A single tryptophan lies among the strands of this binding site, with other greasy side chains, a helix and a few acidic residues nearby. The site belongs to a YybH family protein from Streptosporangiaceae, possibly one domain of it, and the binder is a nanobody. Every structure and every shift in binding here comes from computation, not experiment.

Target: MMAEHAQSLSPVNSQVRQKALRPQDLQPLFVERVNARDLEGLEELYEPDAALHYPAGHIAQGIEEIRLVLRDFLAAEPLMTAEPVSAVLAGDLALTSGVWTMEIAGPDGRPFHATGQTAEVARRQADGTWRMIIDEPDFVRPRD

Starting nanobody: EVQLVESGGGLVQAGGSLRLSCVASGILFDFFFWAWYRQPPGNERDWVATIFFFFTFYADSVKGRFTVSRDNAKNTLYLQMNSLEPEDTATYYCWDEGHKIWGQGTLVTVSS

Predicted starting complex, target first:
């Protein structure tokens, strides 16, 4: 097997991605970047010291751990949607909520489907855009 | 580099229980798209159960008898098998869909 040489790299990190202009924009941007397999873009949605609550009591603390969670999540090649439900602002903080769906590969070409409810705490940045500081993707609610 | 090692297989009588383990190395956290498959003697490998994020999925033949779970601190996937039947006899394999790797397998034999 021949290894491909990286002959040159463009400074693609200088290209501006759309930022969250409102706290409720974070969920659609997250989904868009998951579906595009854009790990760097996903990381940009978090503050460097954010916390991502993960099932079974695991918390990824800080961007280094969050990157690992996101990388492994993307390796499963999920296809997601999300619908923001609410955003409640208090100063530079917002509590956001939403619902998401996800499709992942299953046996015999039949996908597994999942849905869930998420909540986030977001903070306004100096440039007026928003990033997550707490991400709770499995926010359990009573179902009707 | 991720490696998967299964254990816990053995001989058990019908109606009995057995817990299989799959230990993953090289993983710092447990967002795994993991599955159990089994290969009965002389047959193809069949899907048994899957865990992904907070969700579990089961083949119809094992629903209600088998439970997949994980222990984040030990990087370990479990398959609790209850009410075992001779038809459950197979080599059981752990599969990491996210990294596209198989474990080496552990043999379960259910006698009548």
């Amino acid at each position: 097997m021949m290894a491909e040489h990286a002959q040159s790299l463009s400074p693609v990190n200088s290209q501006v991605r759309q930022k969250a202009l409102r706290p409720q924009d974070l969920q659609p941007l997250f989904v868009e970047r998951v579906n595009a397999r854009d790990l760097e873009g996903l990381e940009e949605l978090y503050e460097p010291d954010a916390a991502l609550h993960y099932p079974a009591g695991h918390i990824a603390q800080g961007i280094e751990e969050i990157r690992l969670v996101l990388r492994d999540f993307l390796a499963a090649e999920p296809l997601m949607t999300a619908e923001p439900v609410s955003a409640v602002l208090a100063g530079d903080l917002a509590l956001t909520s939403g619902v998401w769906t996800m499709e992942i590969a299953g046996p015999d070409g039949r996908p597994f489907h999942a849905t869930g409810q998420t909540a986030e705490v977001a903070r306004r940045q100096a440039d007026g855009t928003w990033r997550m500081i707490i991400d709770e993707p499995d926010f359990v609610r009573p179902r009707d | 580099e991720v490696q998967l090692v299964e254990s816990g297989g053995g001989l058990v009588q019908a109606g009995g229980s057995l817990r299989l383990s799959c230990v993953a190395s090289g993983i710092l956290f447990d967002f795994f798209f993991w599955a159990w498959y089994r290969q009965p003697p002389g047959n193809e490998r069949d899907w048994v159960a899957t865990i992904f994020f907070f969700f579990t999925f089961y083949a119809d033949s094992v629903k209600g008898r088998f439970t997949v779970s994980r222990d984040n601190a030990k990087n370990t996937l479990y398959l609790q098998m209850n009410s075992l039947e001779p038809e459950d006899t197979a080599t059981y394999y752990c599969w990491d869909e996210g990294h596209k790797i198989w474990g080496q397998g552990t043999l379960v034999t259910v006698s009548s």

Residues are numbered sequentially along each chain, not by an antibody scheme. Each round makes its changes to the running best nanobody.

## Round 1: L28H, F52Y, F53L and G98E

In the binder's CDR1, L28 touches the target's L68. In CDR2, F52 rests against target F73, A76, M102 and I104, and F53 against Y54 and P137. G98 in CDR3 has no regular partner. Would you expect L28H, F52Y, F53L and G98E together to push affinity up or down?

Far down, the prediction says, and no reliable pose emerges. Three hydrophobic contacts are altered at once, so no single change can be blamed.

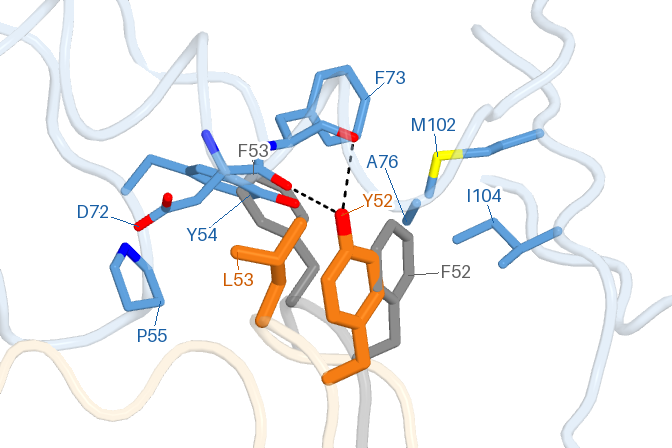
F52Y and F53L near target Y54, F73, M102 and I104, with old side chains gray, new ones orange and target residues blue. Dashes in these pictures mark polar contacts in a single prediction; a bond that most other predictions lack is treated as absent in the text.

## Round 2: H99L

The binder's H99, in CDR3, has no lasting contact with the target. Does H99L leave binding unchanged?

Yes, predicted binding is about the same. Leucine finds no partner either, so its greasiness probably has nothing to act on.

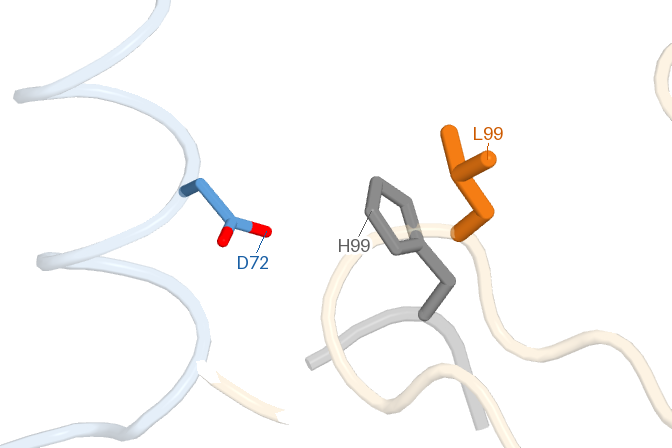
H99L with the target's D72.

## Round 3: F52P

Binder F52 spans the target's F73, A76, M102 and I104. Does F52P reduce affinity?

Yes, computed affinity falls sharply, leaving no trustworthy pose. Proline probably cannot cover this hydrophobic patch, and its rigid backbone may distort CDR2.

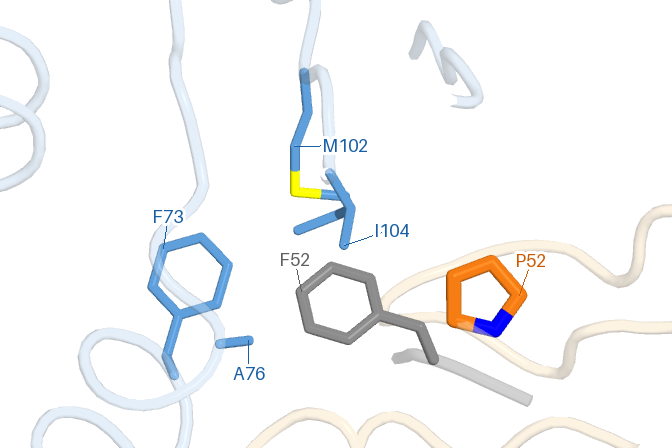
F52P beside target F73, A76, M102 and I104.

## Round 4: F33P

In CDR1, the binder's F33 leans on target A76 and I104. Which way do you think F33P moves affinity?

Neither way to speak of, in the model. Proline makes no steady contact, suggesting that the ring contributes little at this stage.

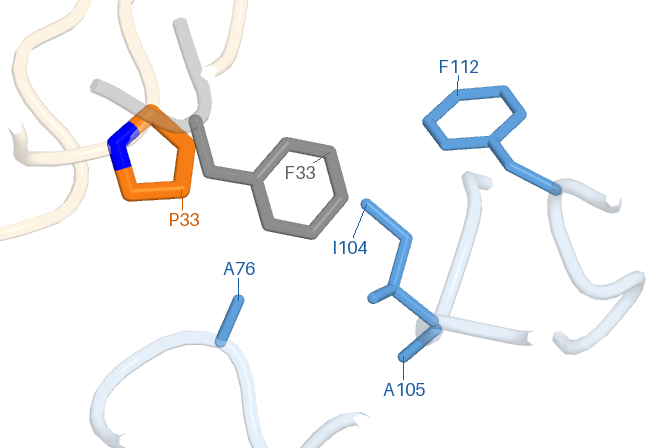
F33P near target A76, I104 and F112.

## Round 5: F31W, F33Y, F53Y and G98S

Binder F31, in CDR1, touches target Y54, D72 and F73. F33 meets A76 and I104, F53 meets Y54 and P137, and G98 has no partner. Does binding stay put with F31W, F33Y, F53Y and G98S?

Yes, roughly, as predicted. W31 loses its hold, while neighboring F32 picks up target V69. Y33 keeps I104 and hydrogen-bonds to the A105 backbone, Y53 lies on P55 and P137, and S98 grazes D72 and A75. Gains and losses may cancel.

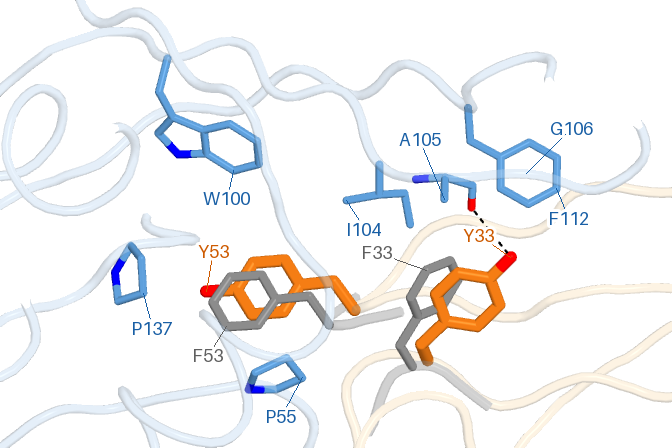
F53Y and F33Y among target P55, P137, I104 and A105.

## Round 6: L28I, F33Y, F52R and F57N

Binder L28 touches target L68, F33 and F52 share A76 and I104, and F57 in CDR2 rests on F112. Do L28I, F33Y, F52R and F57N weaken binding?

Yes, predicted binding is far weaker, with no dependable pose. Arginine's charge on a greasy patch is a plausible cause, though nothing isolates it. The starting design remains the running best.

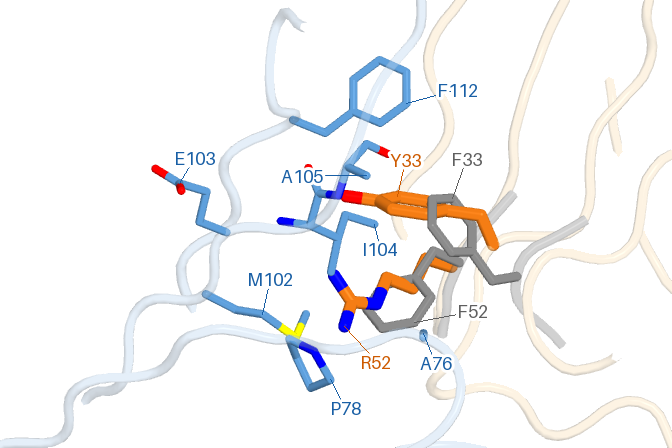
F52R and F33Y, laid onto the earlier design's pose, near target A76, M102, I104 and A105.

## Round 7: E97K

The binder's E97, in CDR3, makes no stable contact. What is your guess for E97K, affinity up or down?

Up, by a large predicted margin. K97 forms a salt bridge with target E77, hydrogen-bonds to the A105 backbone and lies along A76 and I104. Reversing the charge probably turns repulsion into attraction. Other contacts rearrange: binder F32 gains target F73, F33 gains G106 and F53 gains W100, while F33 and F52 leave A76 and F52 also leaves F73. E97K enters the running best.

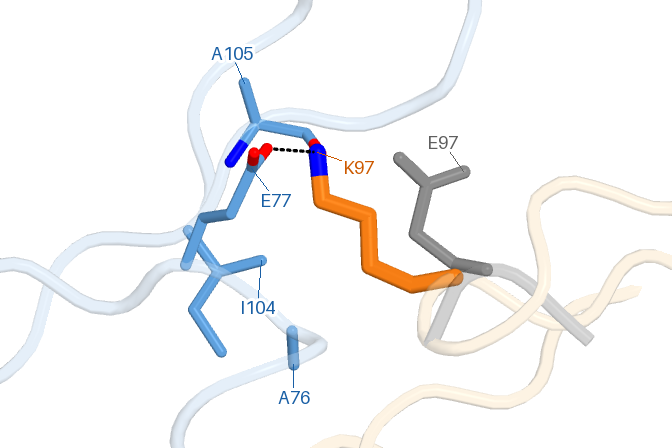
E97K with target A76, E77, I104 and A105.

## Round 8: F32M

Binder F32, in CDR1, now sits against the target's Y54 and F73. Is binding indifferent to F32M?

No, modelled binding goes down. Methionine settles on target A75 and A76 instead, and binder F53 loses W100. A flexible chain seems a poor substitute for a ring against two aromatic partners.

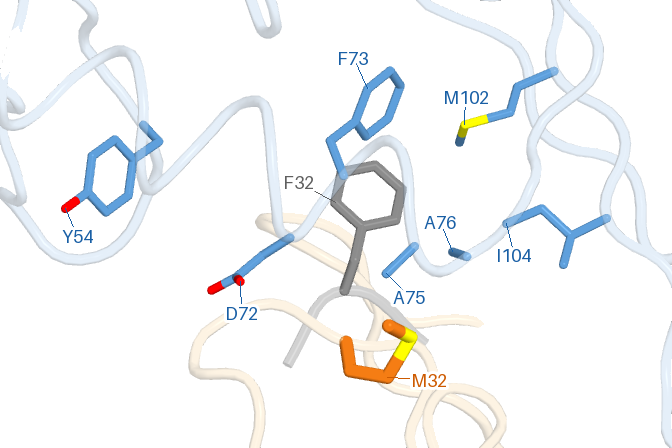
F32M near target Y54, F73, A75 and A76.

## Round 9: W95I

The binder's W95, in CDR3, covers the target's G106 and P107. Does W95I cost affinity?

Yes, predicted affinity decreases. Isoleucine makes no steady contact, the pose shifts, and framework Y37 also loses target P107. The broad tryptophan ring likely braces this loop in a way a shorter side chain cannot.

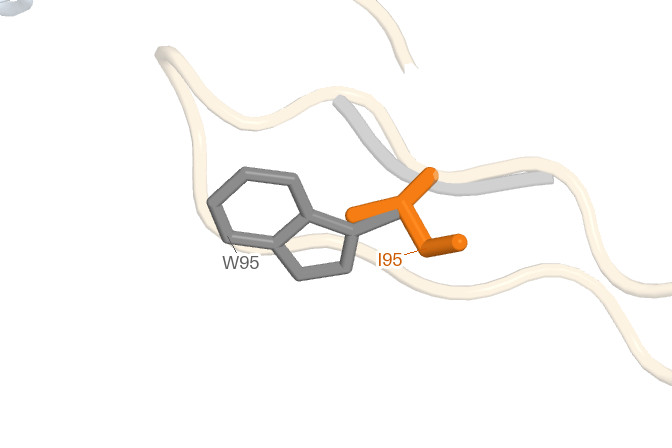
W95I, with the old binder laid onto the new pose and no target residue close enough to draw.

## Round 10: F53W

Binder F53 now nestles among target Y54, W100, M102 and P137. Would you bet on F53W raising affinity or lowering it?

The prediction lowers it greatly. The pose shifts and W53 ends up on the target's helix, at V69 and F73. The larger ring probably does not fit the original pocket.

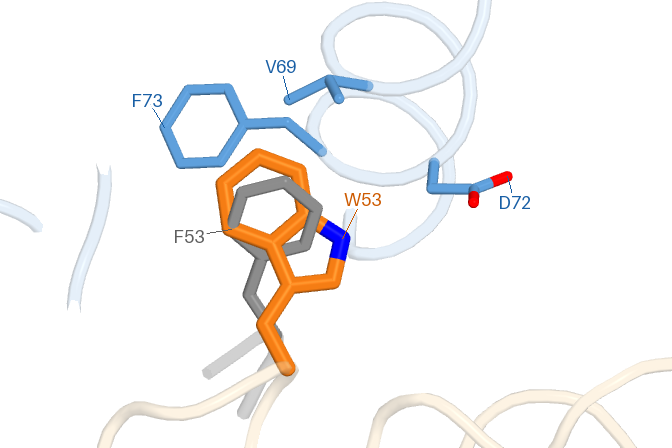
F53W, with the old binder laid onto the new pose, near target V69, D72 and F73.

## Round 11: F53Y

F53Y adds just a hydroxyl to that same ring among target Y54, W100, M102 and P137. Does binding hold steady?

No, computed binding drops steeply. Y53 touches Y54, P55 and P137 but misses W100 and M102, perhaps because the hydroxyl resists burial. Round 5 tolerated this change, but alongside others and before the binder's F53 reached so deep.

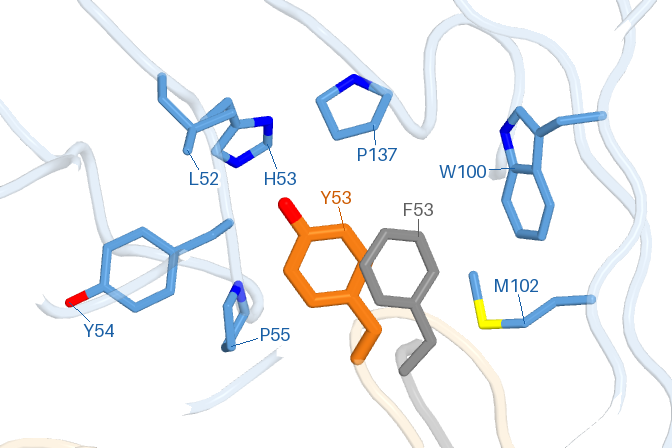
F53Y among target Y54, P55, W100, M102 and P137.

## Round 12: G98S

Binder G98 only brushes the target's A75 and A76. Does G98S, on its own, reduce affinity?

No, predicted affinity increases. Serine rests on target D72 and hydrogen-bonds to its backbone, while binder K100 gains a hydrogen bond to the A75 backbone. A small polar side chain seems to fasten CDR3 to the helix. G98S joins E97K in the running best.

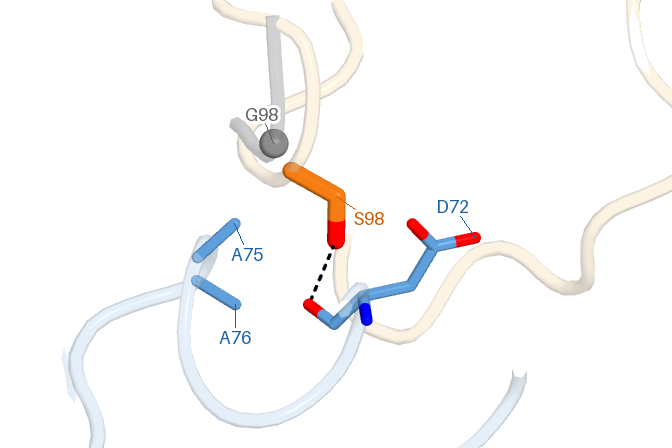
G98S beside target D72, A75 and A76.

## Round 13: F31N, F52L, F55I and F57Q

Binder F31 now hardly reaches target Y54. In CDR2, F52 touches target M102, I104, F112 and A114, F55 touches W100 and A114, and F57 touches F112. Where do you expect F31N, F52L, F55I and F57Q to take affinity?

Up, according to the model. N31 stays marginal, L52 lies on target I104, F112, H113 and A114, I55 keeps A114, and Q57 hydrogen-bonds to the H113 backbone. Binder K97 loses some packing, and K100 loses a salt bridge to E77. Smaller side chains may fit this strand better, but the credit cannot be divided. All four changes are carried forward.

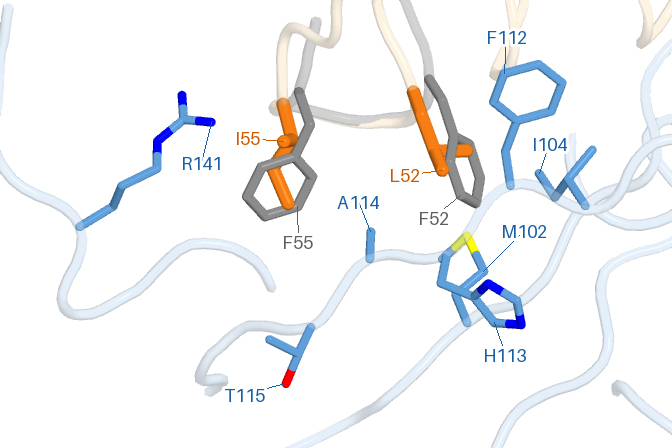
F52L and F55I near target I104, F112, H113 and A114.

## Round 14: F33E

Binder F33 now lies against target I104, G106 and F112. Does F33E leave binding as it is?

No, predicted binding falls heavily and no convincing pose remains. Proline was tolerated here in the starting design, so the likely trouble is burying a charge, or losing a ring that has since gained partners.

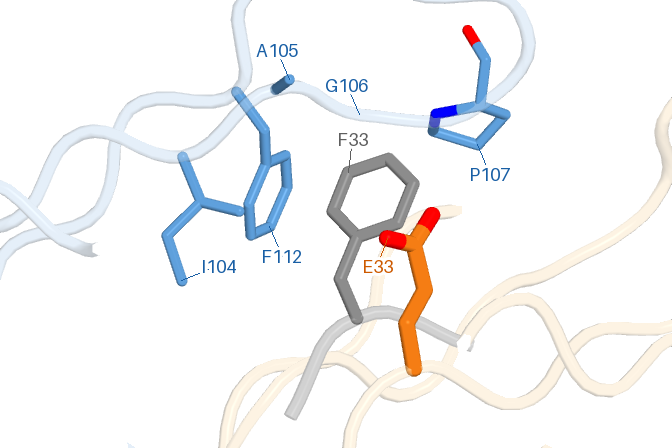
F33E near target I104, G106 and F112.

## Round 15: F32N

Binder F32 contacts the target's Y54, D72 and F73. Does F32N lower affinity?

Yes, greatly, in the prediction. Asparagine still touches Y54 and F73 and even hydrogen-bonds to Y54, so the contacts alone do not explain so large a drop. As with methionine, the ring's broad face is probably missed.

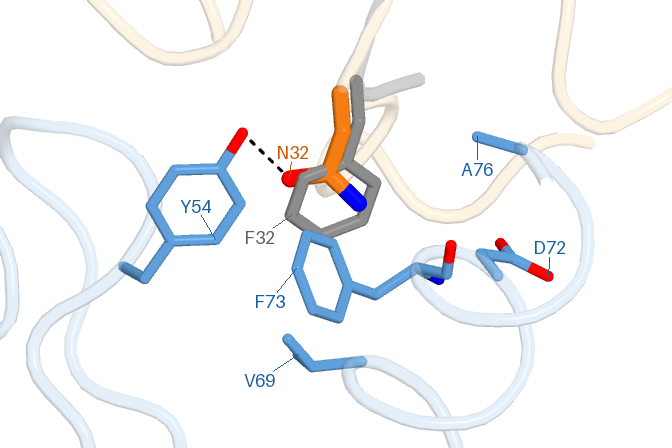
F32N among target Y54, D72 and F73.

## What this target favors

The best design overall comes from round 13 and carries F31N, F52L, F55I, F57Q, E97K and G98S. It is predicted to bind far better than the start, with a confidently modelled interface.

Final nanobody: EVQLVESGGGLVQAGGSLRLSCVASGILFDNFFWAWYRQPPGNERDWVATILFFITQYADSVKGRFTVSRDNAKNTLYLQMNSLEPEDTATYYCWDKSHKIWGQGTLVTVSS

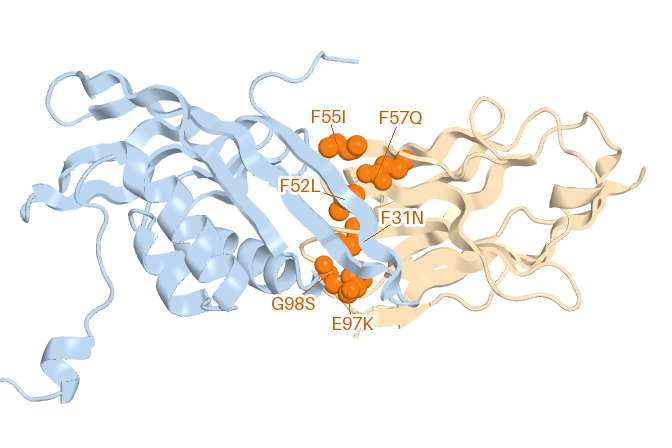
The whole final complex, with the target pale blue, the binder pale orange and side chains that differ from the start as orange spheres.

The predictions favor phenylalanine at binder position 32, against target Y54 and F73, and at 53, in the pocket lined by target W100, M102 and P137. They favor tryptophan at 95 over target P107, and uncharged, hydrophobic side chains at 33 and 52 against I104 and F112. In CDR3, they reward lysine at 97, facing target E77, and serine at 98, by the D72 backbone. Positions 31, 52, 55 and 57 can shed their rings, at least together.

They argue against a negative charge at 33 or 97, proline at 52, a larger or hydroxylated ring at 53, and giving up the rings at 32 and 95.